Scientist: What surface does the minibinder cover on this bacterial HEAT repeat protein?

The target sequence is: MNHVVTLFDLKKRIKGLINENNIDAIACLALEDRRALNVLTSFSYDRDSENTWRAIDAMGRTAGALIDTDYDFLRDVTRRLLWSVTEESGGIGWSSIDMLGEIVRIDAGRFRDLIPVIASMYEDETFRESVIYALSRIADISPELIQGVEGLILDALSEGSPRSKVYALRIVKKLRLKDAGNIVSKMVSDETIARIYSDGYLENVELGSVAGEVYESI

The starting binder is: MSERERRLRKAWVRLIVMAWAYGLMSGEPDSPESREEIREALRRYSREQLELMLESVEYGEAAGRLIYEEVERAAVVLKELLREELGRR

Predicted starting complex, target first:
């Protein structure tokens, strides 16, 4: 037996792969060492950093690689992510809800029990953007999975961060939520920029442009 | 948002995670095992924390924010267990 990889060495390798936007390699590494999933949260504390969103992306990709052989371990990861949002020591778990959304996407049939929990986290203002992100990602699989969240979406359109508003607009489109029509129509002239993750990078997205497209679709 | 409202909302978040972790939000929400695990977890909290938790459930119900049936069912059981623990003090 060669040397056992230390947690420090594993974290260093994953940091390098995140910096390179090599998410596929992270998924491959997780097949060899499942601790990779737990390390990803270490890179997810700065929501204005591309590396945070790459770590969130990688959580979904690595869960996808492990779902058929390591389901019980993935359940343990979801428990760890959820308990982290209850920590009173500060700063931990800011992206845990986003990561839970990516895990649900992998196998909604086995992880749909998380959806009511994710939605309930909207009560804490700290996690509101993450909840809307997660719901938007789950809706990409099937809008029926998030039926009933209309009130949260309307609140996010009115009170949310720029990123939260983009995610909420995406949900309005997928649910064809006509009740949002007045709010969305008022947003079409909004020049606010949201930084939205797409395939390894944060891209500038104008709220008014997204609102205009959504308004025409509903 | 007032500081008290923030405290209620954080107490609610903790209760929901607890309910999920101990099986109240699964396919068998009212098992004796789930209840006993919750009872054990609640013993670590002060009277003041338990009162805030109970108020947080009632606040969420009154505000109409219990969107999902699983959450509504968990809320009923959580209130029973919170009242039980408060009555033991």
């Amino acid at each position: 037996m060669n040397h056992v990889v230390t947690l420090f060495d594993l974290k260093k390798r994953i940091k390098g792969l995140i910096n390179e936007n090599n998410i596929d390699a992270i998924a491959c590494l997780a097949l060899e060492d499942r601790r990779a999933l737990n390390v990803l949260t270490s890179f997810s504390y700065d929501r204005d950093s591309e590396n945070t969103w790459r770590a969130i992306d990688a959580m979904g990709r690595t869960a996808g690689a492990l779902i058929d052989t390591d389901y019980d371990f993935l359940r343990d990861v979801t428990r760890r992510l959820l308990w982290s949002v209850t920590e009173e020591s500060g700063g931990i778990g800011w992206s845990s809800i986003d990561m839970l959304g990516e895990i649900v996407r992998i196998d909604a049939g086995r992880f749909r029990d998380l959806i009511p929990v994710i939605a309930s986290m909207y009560e804490d203002e700290t996690f509101r953007e993450s909840v809307i992100y997660a719901l938007s990602r789950i809706a990409d699989i099937s809008p029926e999975l998030i039926q009933g969240v209309e009130g949260l979406i309307l609140d996010a359109l009115s009170e949310g961060s720029p990123r939260s508003k983009v995610y909420a607009l995406r949900i309005v489109k997928k649910l064809r939520l006509k009740d949002a029509g007045n709010i969305v129509s008022k947003m079409v002239s909004d020049e606010t920029i949201a930084r939205i993750y797409s395939d390894g990078y944060l891209e500038n997205v104008e709220l008014g442009s997204v609102a205009g497209e959504v308004y025409e679709s509903i | 948002m007032s500081e008290r409202e923030r405290r209620l909302r954080k107490a609610w978040v903790r209760l929901i995670v607890m309910a999920w972790a101990y099986g109240l939000m699964s396919g068998e929400p009212d098992s004796p095992e789930s209840r006993e695990e919750i009872r054990e977890a609640l013993r670590r909290y002060s009277r003041e924390q338990l009162e805030l938790m109970l108020e947080s459930v009632e606040y969420g119900e009154a505000a109409g924010r219990l969107i999902y049936e699983e959450v509504e069912r968990a809320a009923v059981v959580l209130k029973e267990l919170l009242r039980e623990e408060l009555g033991r003090r």

Colleague: It covers a mostly helical face, with hydrophobic target residues such as Leu82, Trp83, Val117 and Met121 beside the acidic Glu123, Asp124 and Glu125. All structures and all gains or losses in binding here are computed, not measured. Each mutant is compared with the reference, the best binder so far.

Scientist: In the binder's first helix, Arg6 forms a salt bridge with target Glu125, while Arg14 bonds to target Glu88 and the Thr86 backbone. What does R6E/R14I do?

Colleague: Predicted affinity falls. Glu6 has no stable partner and Ile14 only rests against Thr86, so the lost charge pairs probably matter.

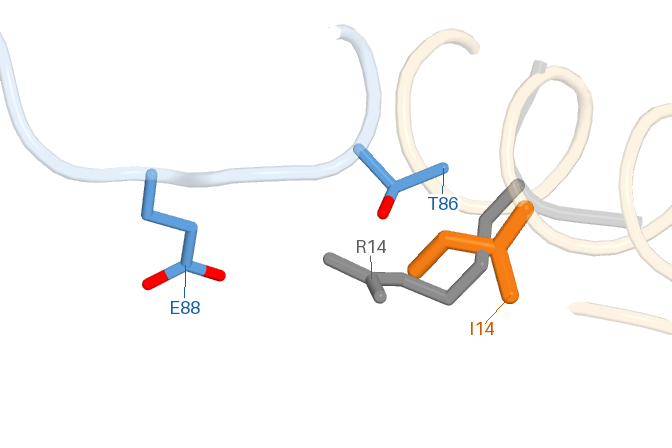
R14I near target Thr86 and Glu88, with the old side chain gray, the new one orange and target residues blue. In every panel, a dashed line is a polar contact in that particular model; the text follows the consensus of the predictions, so the two can differ.

Scientist: And K10G/R65S? Binder Lys10 pairs with target Asp124, and the loop residue Arg65 with target Glu123.

Colleague: It lowers predicted affinity. Gly10 hardly reaches Asp124, and Ser65 hydrogen-bonds to Glu123, likely a poor replacement for opposite charges.

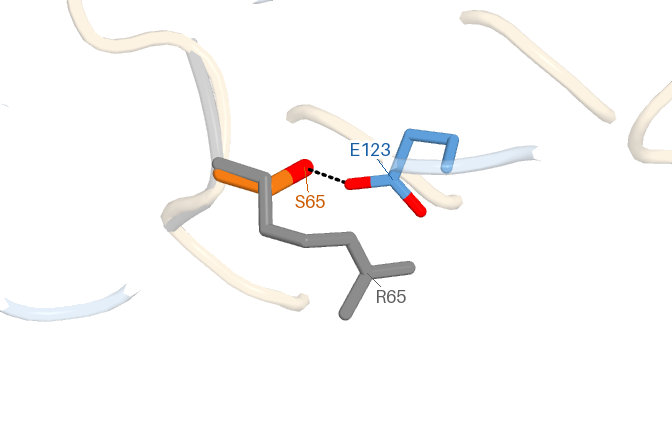
R65S beside target Glu123.

Scientist: R6Y/R9L changes Arg6, the partner of target Glu125, and Arg9, which holds target Glu123 by side chain and backbone.

Colleague: Predicted affinity falls sharply. Tyr6 bonds to the target's Glu88 backbone instead, and Leu9 merely touches Glu123. The acidic patch loses two positive partners, a plausible cause.

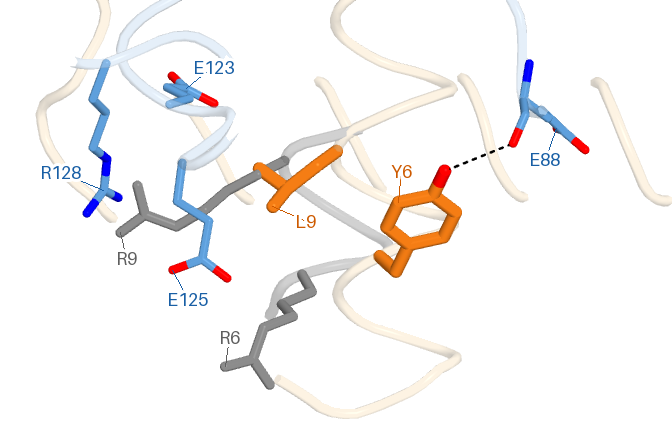
R6Y and R9L with target Glu88, Glu123, Glu125 and Arg128.

Scientist: What about K10F/V17H? Lys10 pairs with target Asp124, and Val17 nestles among target Leu82, Trp83, Thr86 and Met121.

Colleague: There is a large fall in predicted affinity. Phe10 finds no lasting contact, and His17 hydrogen-bonds to Thr86 but loses Met121. A polar ring may fit this greasy site badly.

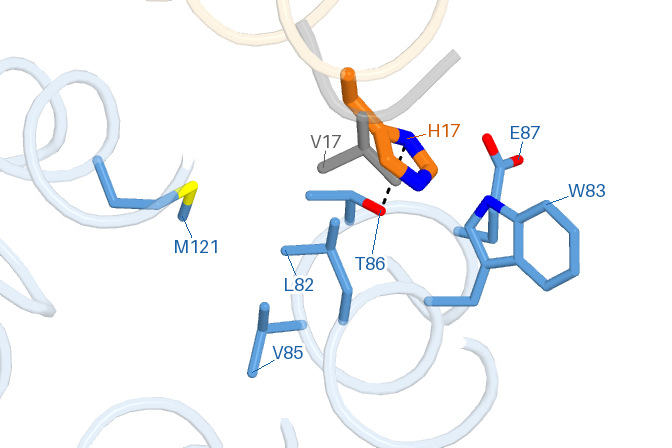
V17H among target Leu82, Trp83, Thr86 and Met121.

Scientist: R9L/R65F replaces both arginines that pair with target Glu123.

Colleague: Predicted affinity falls steeply. Both new side chains still touch Glu123, but neither can balance its charge, which likely explains the drop.

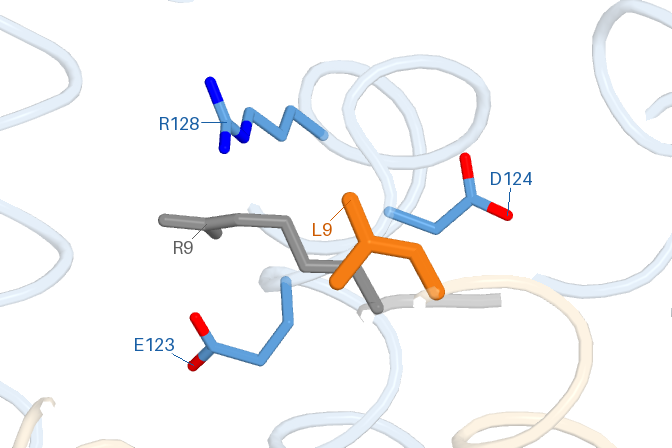
R9L with target Glu123, Asp124 and Arg128.

Scientist: And R6K/W20N? Arg6 pairs with target Glu125. Trp20 lies against target Thr78, Arg79, Leu82, Leu114 and Val117, and hydrogen-bonds to Asp113.

Colleague: Down goes predicted affinity. Lys6, though positive, only grazes Glu125. Asn20 keeps just Asp113 and Val117, so arginine's reach and tryptophan's bulk may both count.

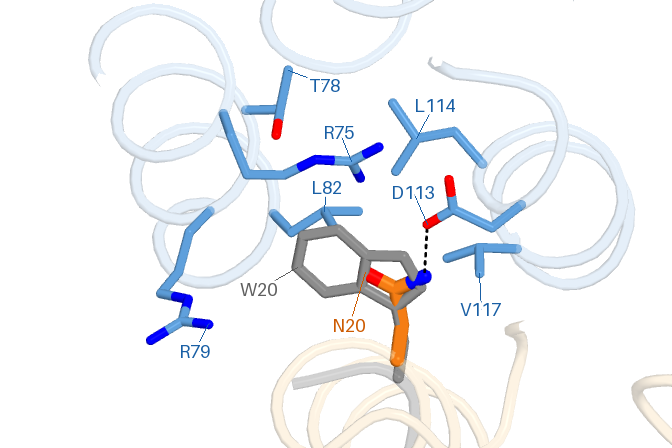
W20N with target Arg79, Leu82, Asp113, Leu114 and Val117.

Scientist: I16N/V17I alters Ile16, against target Val117, Ser120 and Met121, and Val17, in the neighboring Leu82 site.

Colleague: Predicted affinity falls a long way. Asn16 retains only Ser120, and Ile17 loses target Thr86. Poorer hydrophobic cover is the likely cost, though the substitutions cannot be separated.

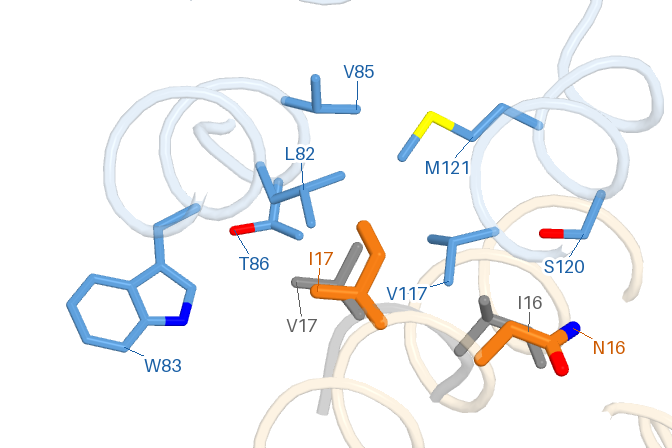
I16N and V17I with target Leu82, Thr86, Val117, Ser120 and Met121.

Scientist: How does W12F/I67P fare? Trp12 leans on target Glu123, and Ile67, in a loop, on target Gly148 and Leu152.

Colleague: Predicted affinity rises, and this mutant becomes the reference. Phe12 keeps Glu123, while Pro67 meets target Ala119. Binder Tyr68 gains target Ile115 and a hydrogen bond to the Leu145 backbone. Proline may settle the loop, though Phe12 could also contribute.

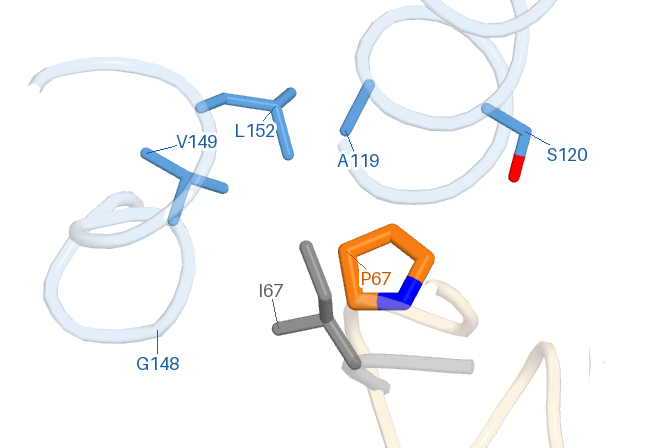
I67P with target Ala119, Gly148 and Leu152.

Scientist: Then F12V/R14I? Phe12 touches target Glu123, and Arg14 lies along target Thr86, bonding to its backbone.

Colleague: This lowers predicted affinity. Val12 scarcely reaches Glu123, and Ile14 touches Thr86 without the bond. Lost reach and lost hydrogen bonding are both plausible reasons.

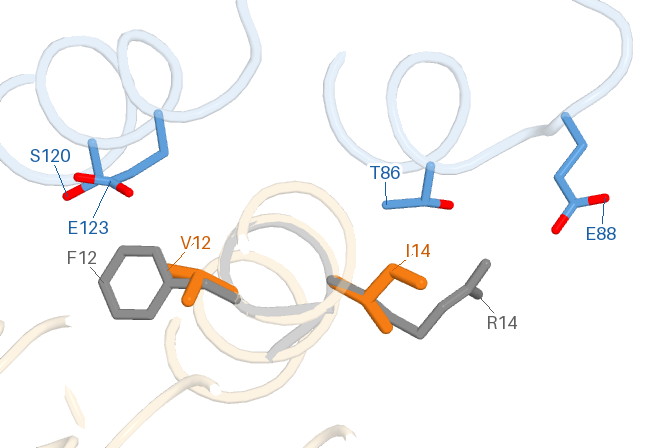
F12V and R14I with target Thr86 and Glu123.

Scientist: R9H/Y68F changes Arg9, paired with target Glu123, and Tyr68, which covers target Ile115, Pro116, Ala119 and Val149 and bonds to the Leu145 backbone.

Colleague: Predicted affinity falls. His9 hydrogen-bonds to Glu123 without a salt bridge, and Phe68 keeps the packing but lacks the hydroxyl for Leu145. Either loss could be responsible.

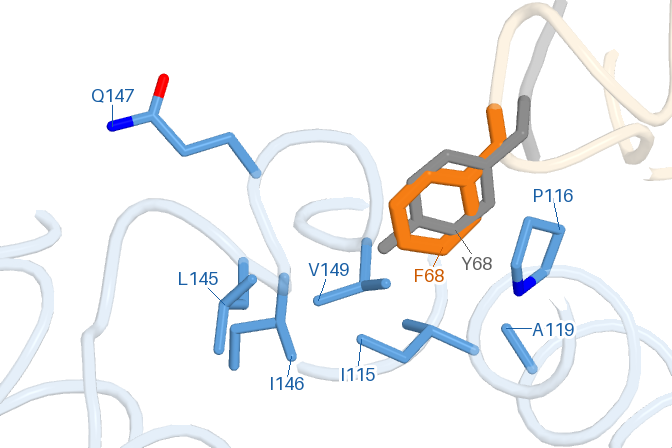
Y68F with target Ile115, Pro116, Ala119, Leu145 and Val149.

Scientist: And V13K/R14H, where Val13 touches target Met121 and Arg14 holds target Thr86?

Colleague: The result is a fall in predicted affinity. Lys13 gains a salt bridge with target Asp124, but His14 only brushes Thr86. Losing that backbone bond, or partly burying a lysine, may outweigh the gain.

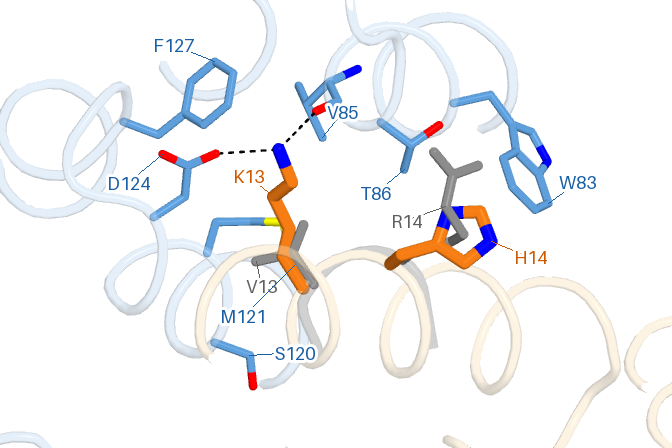
V13K and R14H with target Val85, Thr86, Met121 and Asp124.

Scientist: R6H/W20Q revisits Arg6, opposite target Glu125, and Trp20, which spans target Arg79 to Val117.

Colleague: Predicted affinity falls heavily. His6 makes no steady contact. Gln20 keeps most of tryptophan's partners, including target Asp113, but loses Arg79 and probably buries less hydrophobic surface.

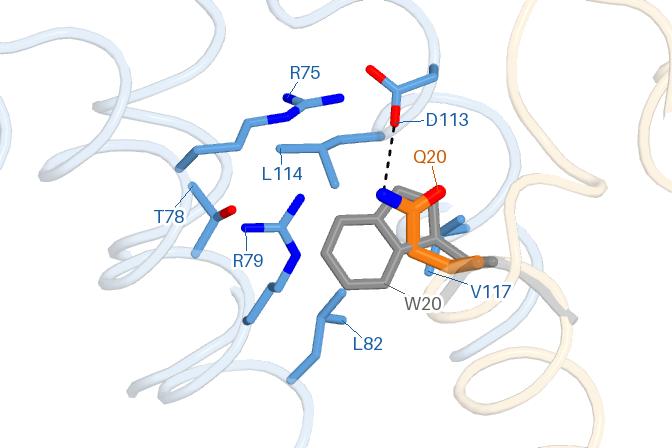
W20Q with target Arg79, Leu82, Asp113, Leu114 and Val117.

Scientist: What of S26P/G60L? Neither Ser26, in a loop, nor Gly60, in the third helix, has a stable target contact.

Colleague: Up goes predicted affinity, and both substitutions join the reference. Pro26 meets target Asp113 and Leu60 meets target Glu123. The added packing may help, as may a stiffer loop or steadier helix.

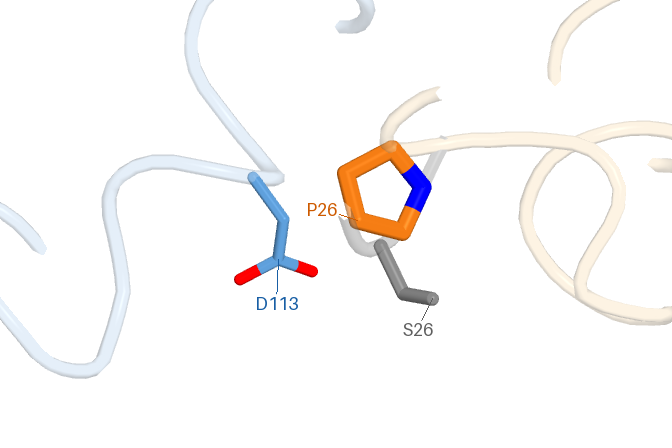
S26P beside target Asp113.

Scientist: M18Q/Y68F changes Met18, which grazes target Trp83, and Tyr68, bonded to the target's Leu145 backbone.

Colleague: Predicted affinity falls. Gln18 also just grazes Trp83, while Phe68 again loses the hydrogen bond, a possible cause.

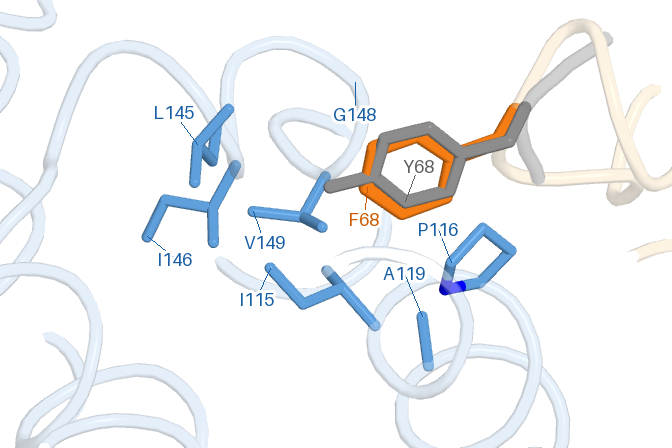
Y68F with target Pro116, Leu145, Gly148 and Val149.

Scientist: And M18Q/E28Q? Met18 skims target Trp83, and the loop residue Glu28 has no regular partner.

Colleague: It lowers predicted affinity. Gln18 now rests on Trp83 and Gln28 stays free, so their own contacts do not explain it. Binder Ile16 and Val17 both lose target Met121, perhaps through a shift of their helix.

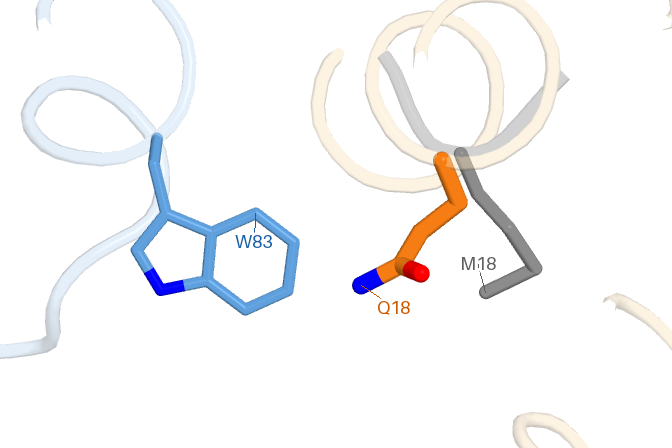
M18Q beside target Trp83.

Scientist: In F12M/R65E, both original residues touch target Glu123, Arg65 through a salt bridge.

Colleague: Predicted affinity falls drastically. Met12 loses contact, and Glu65 puts a negative charge beside Glu123, likely turning attraction into repulsion.

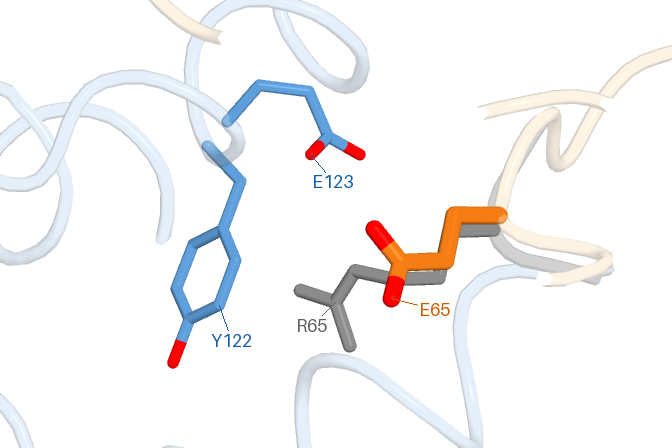
R65E with target Tyr122 and Glu123.

Scientist: How about K10N/A21W? Lys10 pairs with target Asp124, and Ala21 sits against target Trp83.

Colleague: A fall in predicted affinity follows. Asn10 loses the salt bridge. Trp21 adds target Arg79, but binder Val17 loses Trp83 and Met121, suggesting the large ring props the helix away.

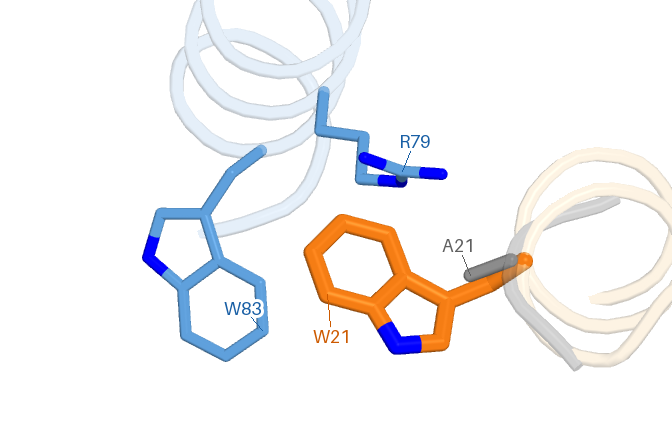
A21W with target Arg79 and Trp83.

Scientist: And V17P/Y68F, with Val17 among target Leu82, Trp83, Thr86 and Met121, and Tyr68 bonded to target Leu145?

Colleague: Predicted affinity falls. Pro17 loses Trp83 and may distort the helix, while Phe68 again forfeits the backbone bond.

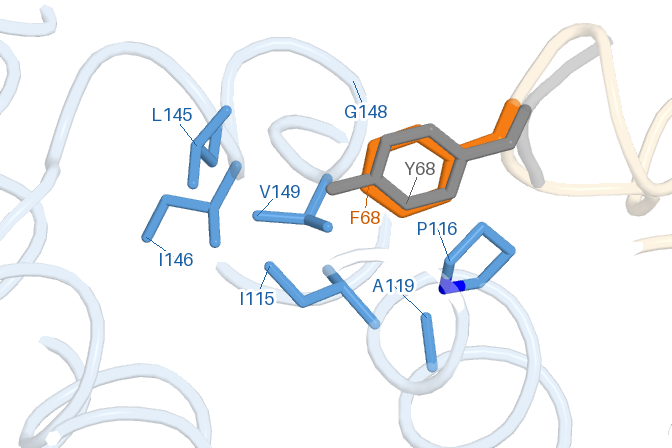
Y68F with target Ile115, Pro116, Leu145 and Val149.

Scientist: Which design is best overall, and what does this target want?

Colleague: The best carries W12F/S26P/G60L/I67P, with higher predicted affinity than the start and a confidently modelled interface.

Its sequence is: MSERERRLRKAFVRLIVMAWAYGLMPGEPDSPESREEIREALRRYSREQLELMLESVEYLEAAGRLPYEEVERAAVVLKELLREELGRR

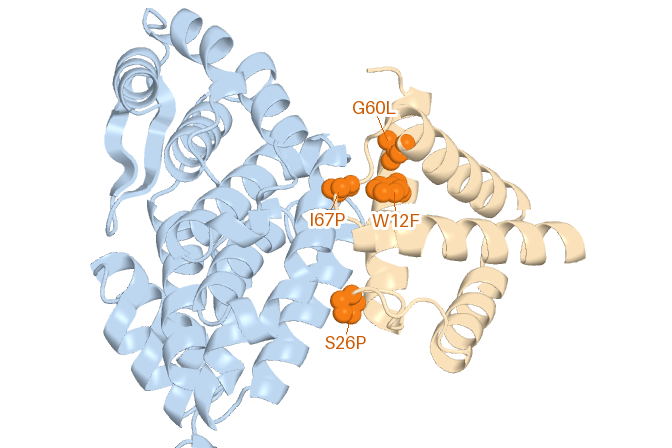
The final complex, with the target pale blue, the binder pale orange and the substituted side chains as orange spheres.

Colleague: Substitutions came in pairs, so individual roles are inferred. The predictions favor a hydrophobic strip of binder Val13, Ile16, Val17, Trp20 and a small Ala21 against target Leu82, Trp83, Val117 and Met121. They favor binder Arg6, Arg9, Lys10 and Arg65 facing the target's acidic patch, with Phe12 and Leu60 against target Glu123. Binder Arg14 and Tyr68 supply hydrogen bonds to the target backbone, and prolines suit loop positions 26 and 67. They disfavor removing or reversing those positive charges, dropping the tyrosine hydroxyl, and putting polar residues, proline or extra bulk into the hydrophobic strip.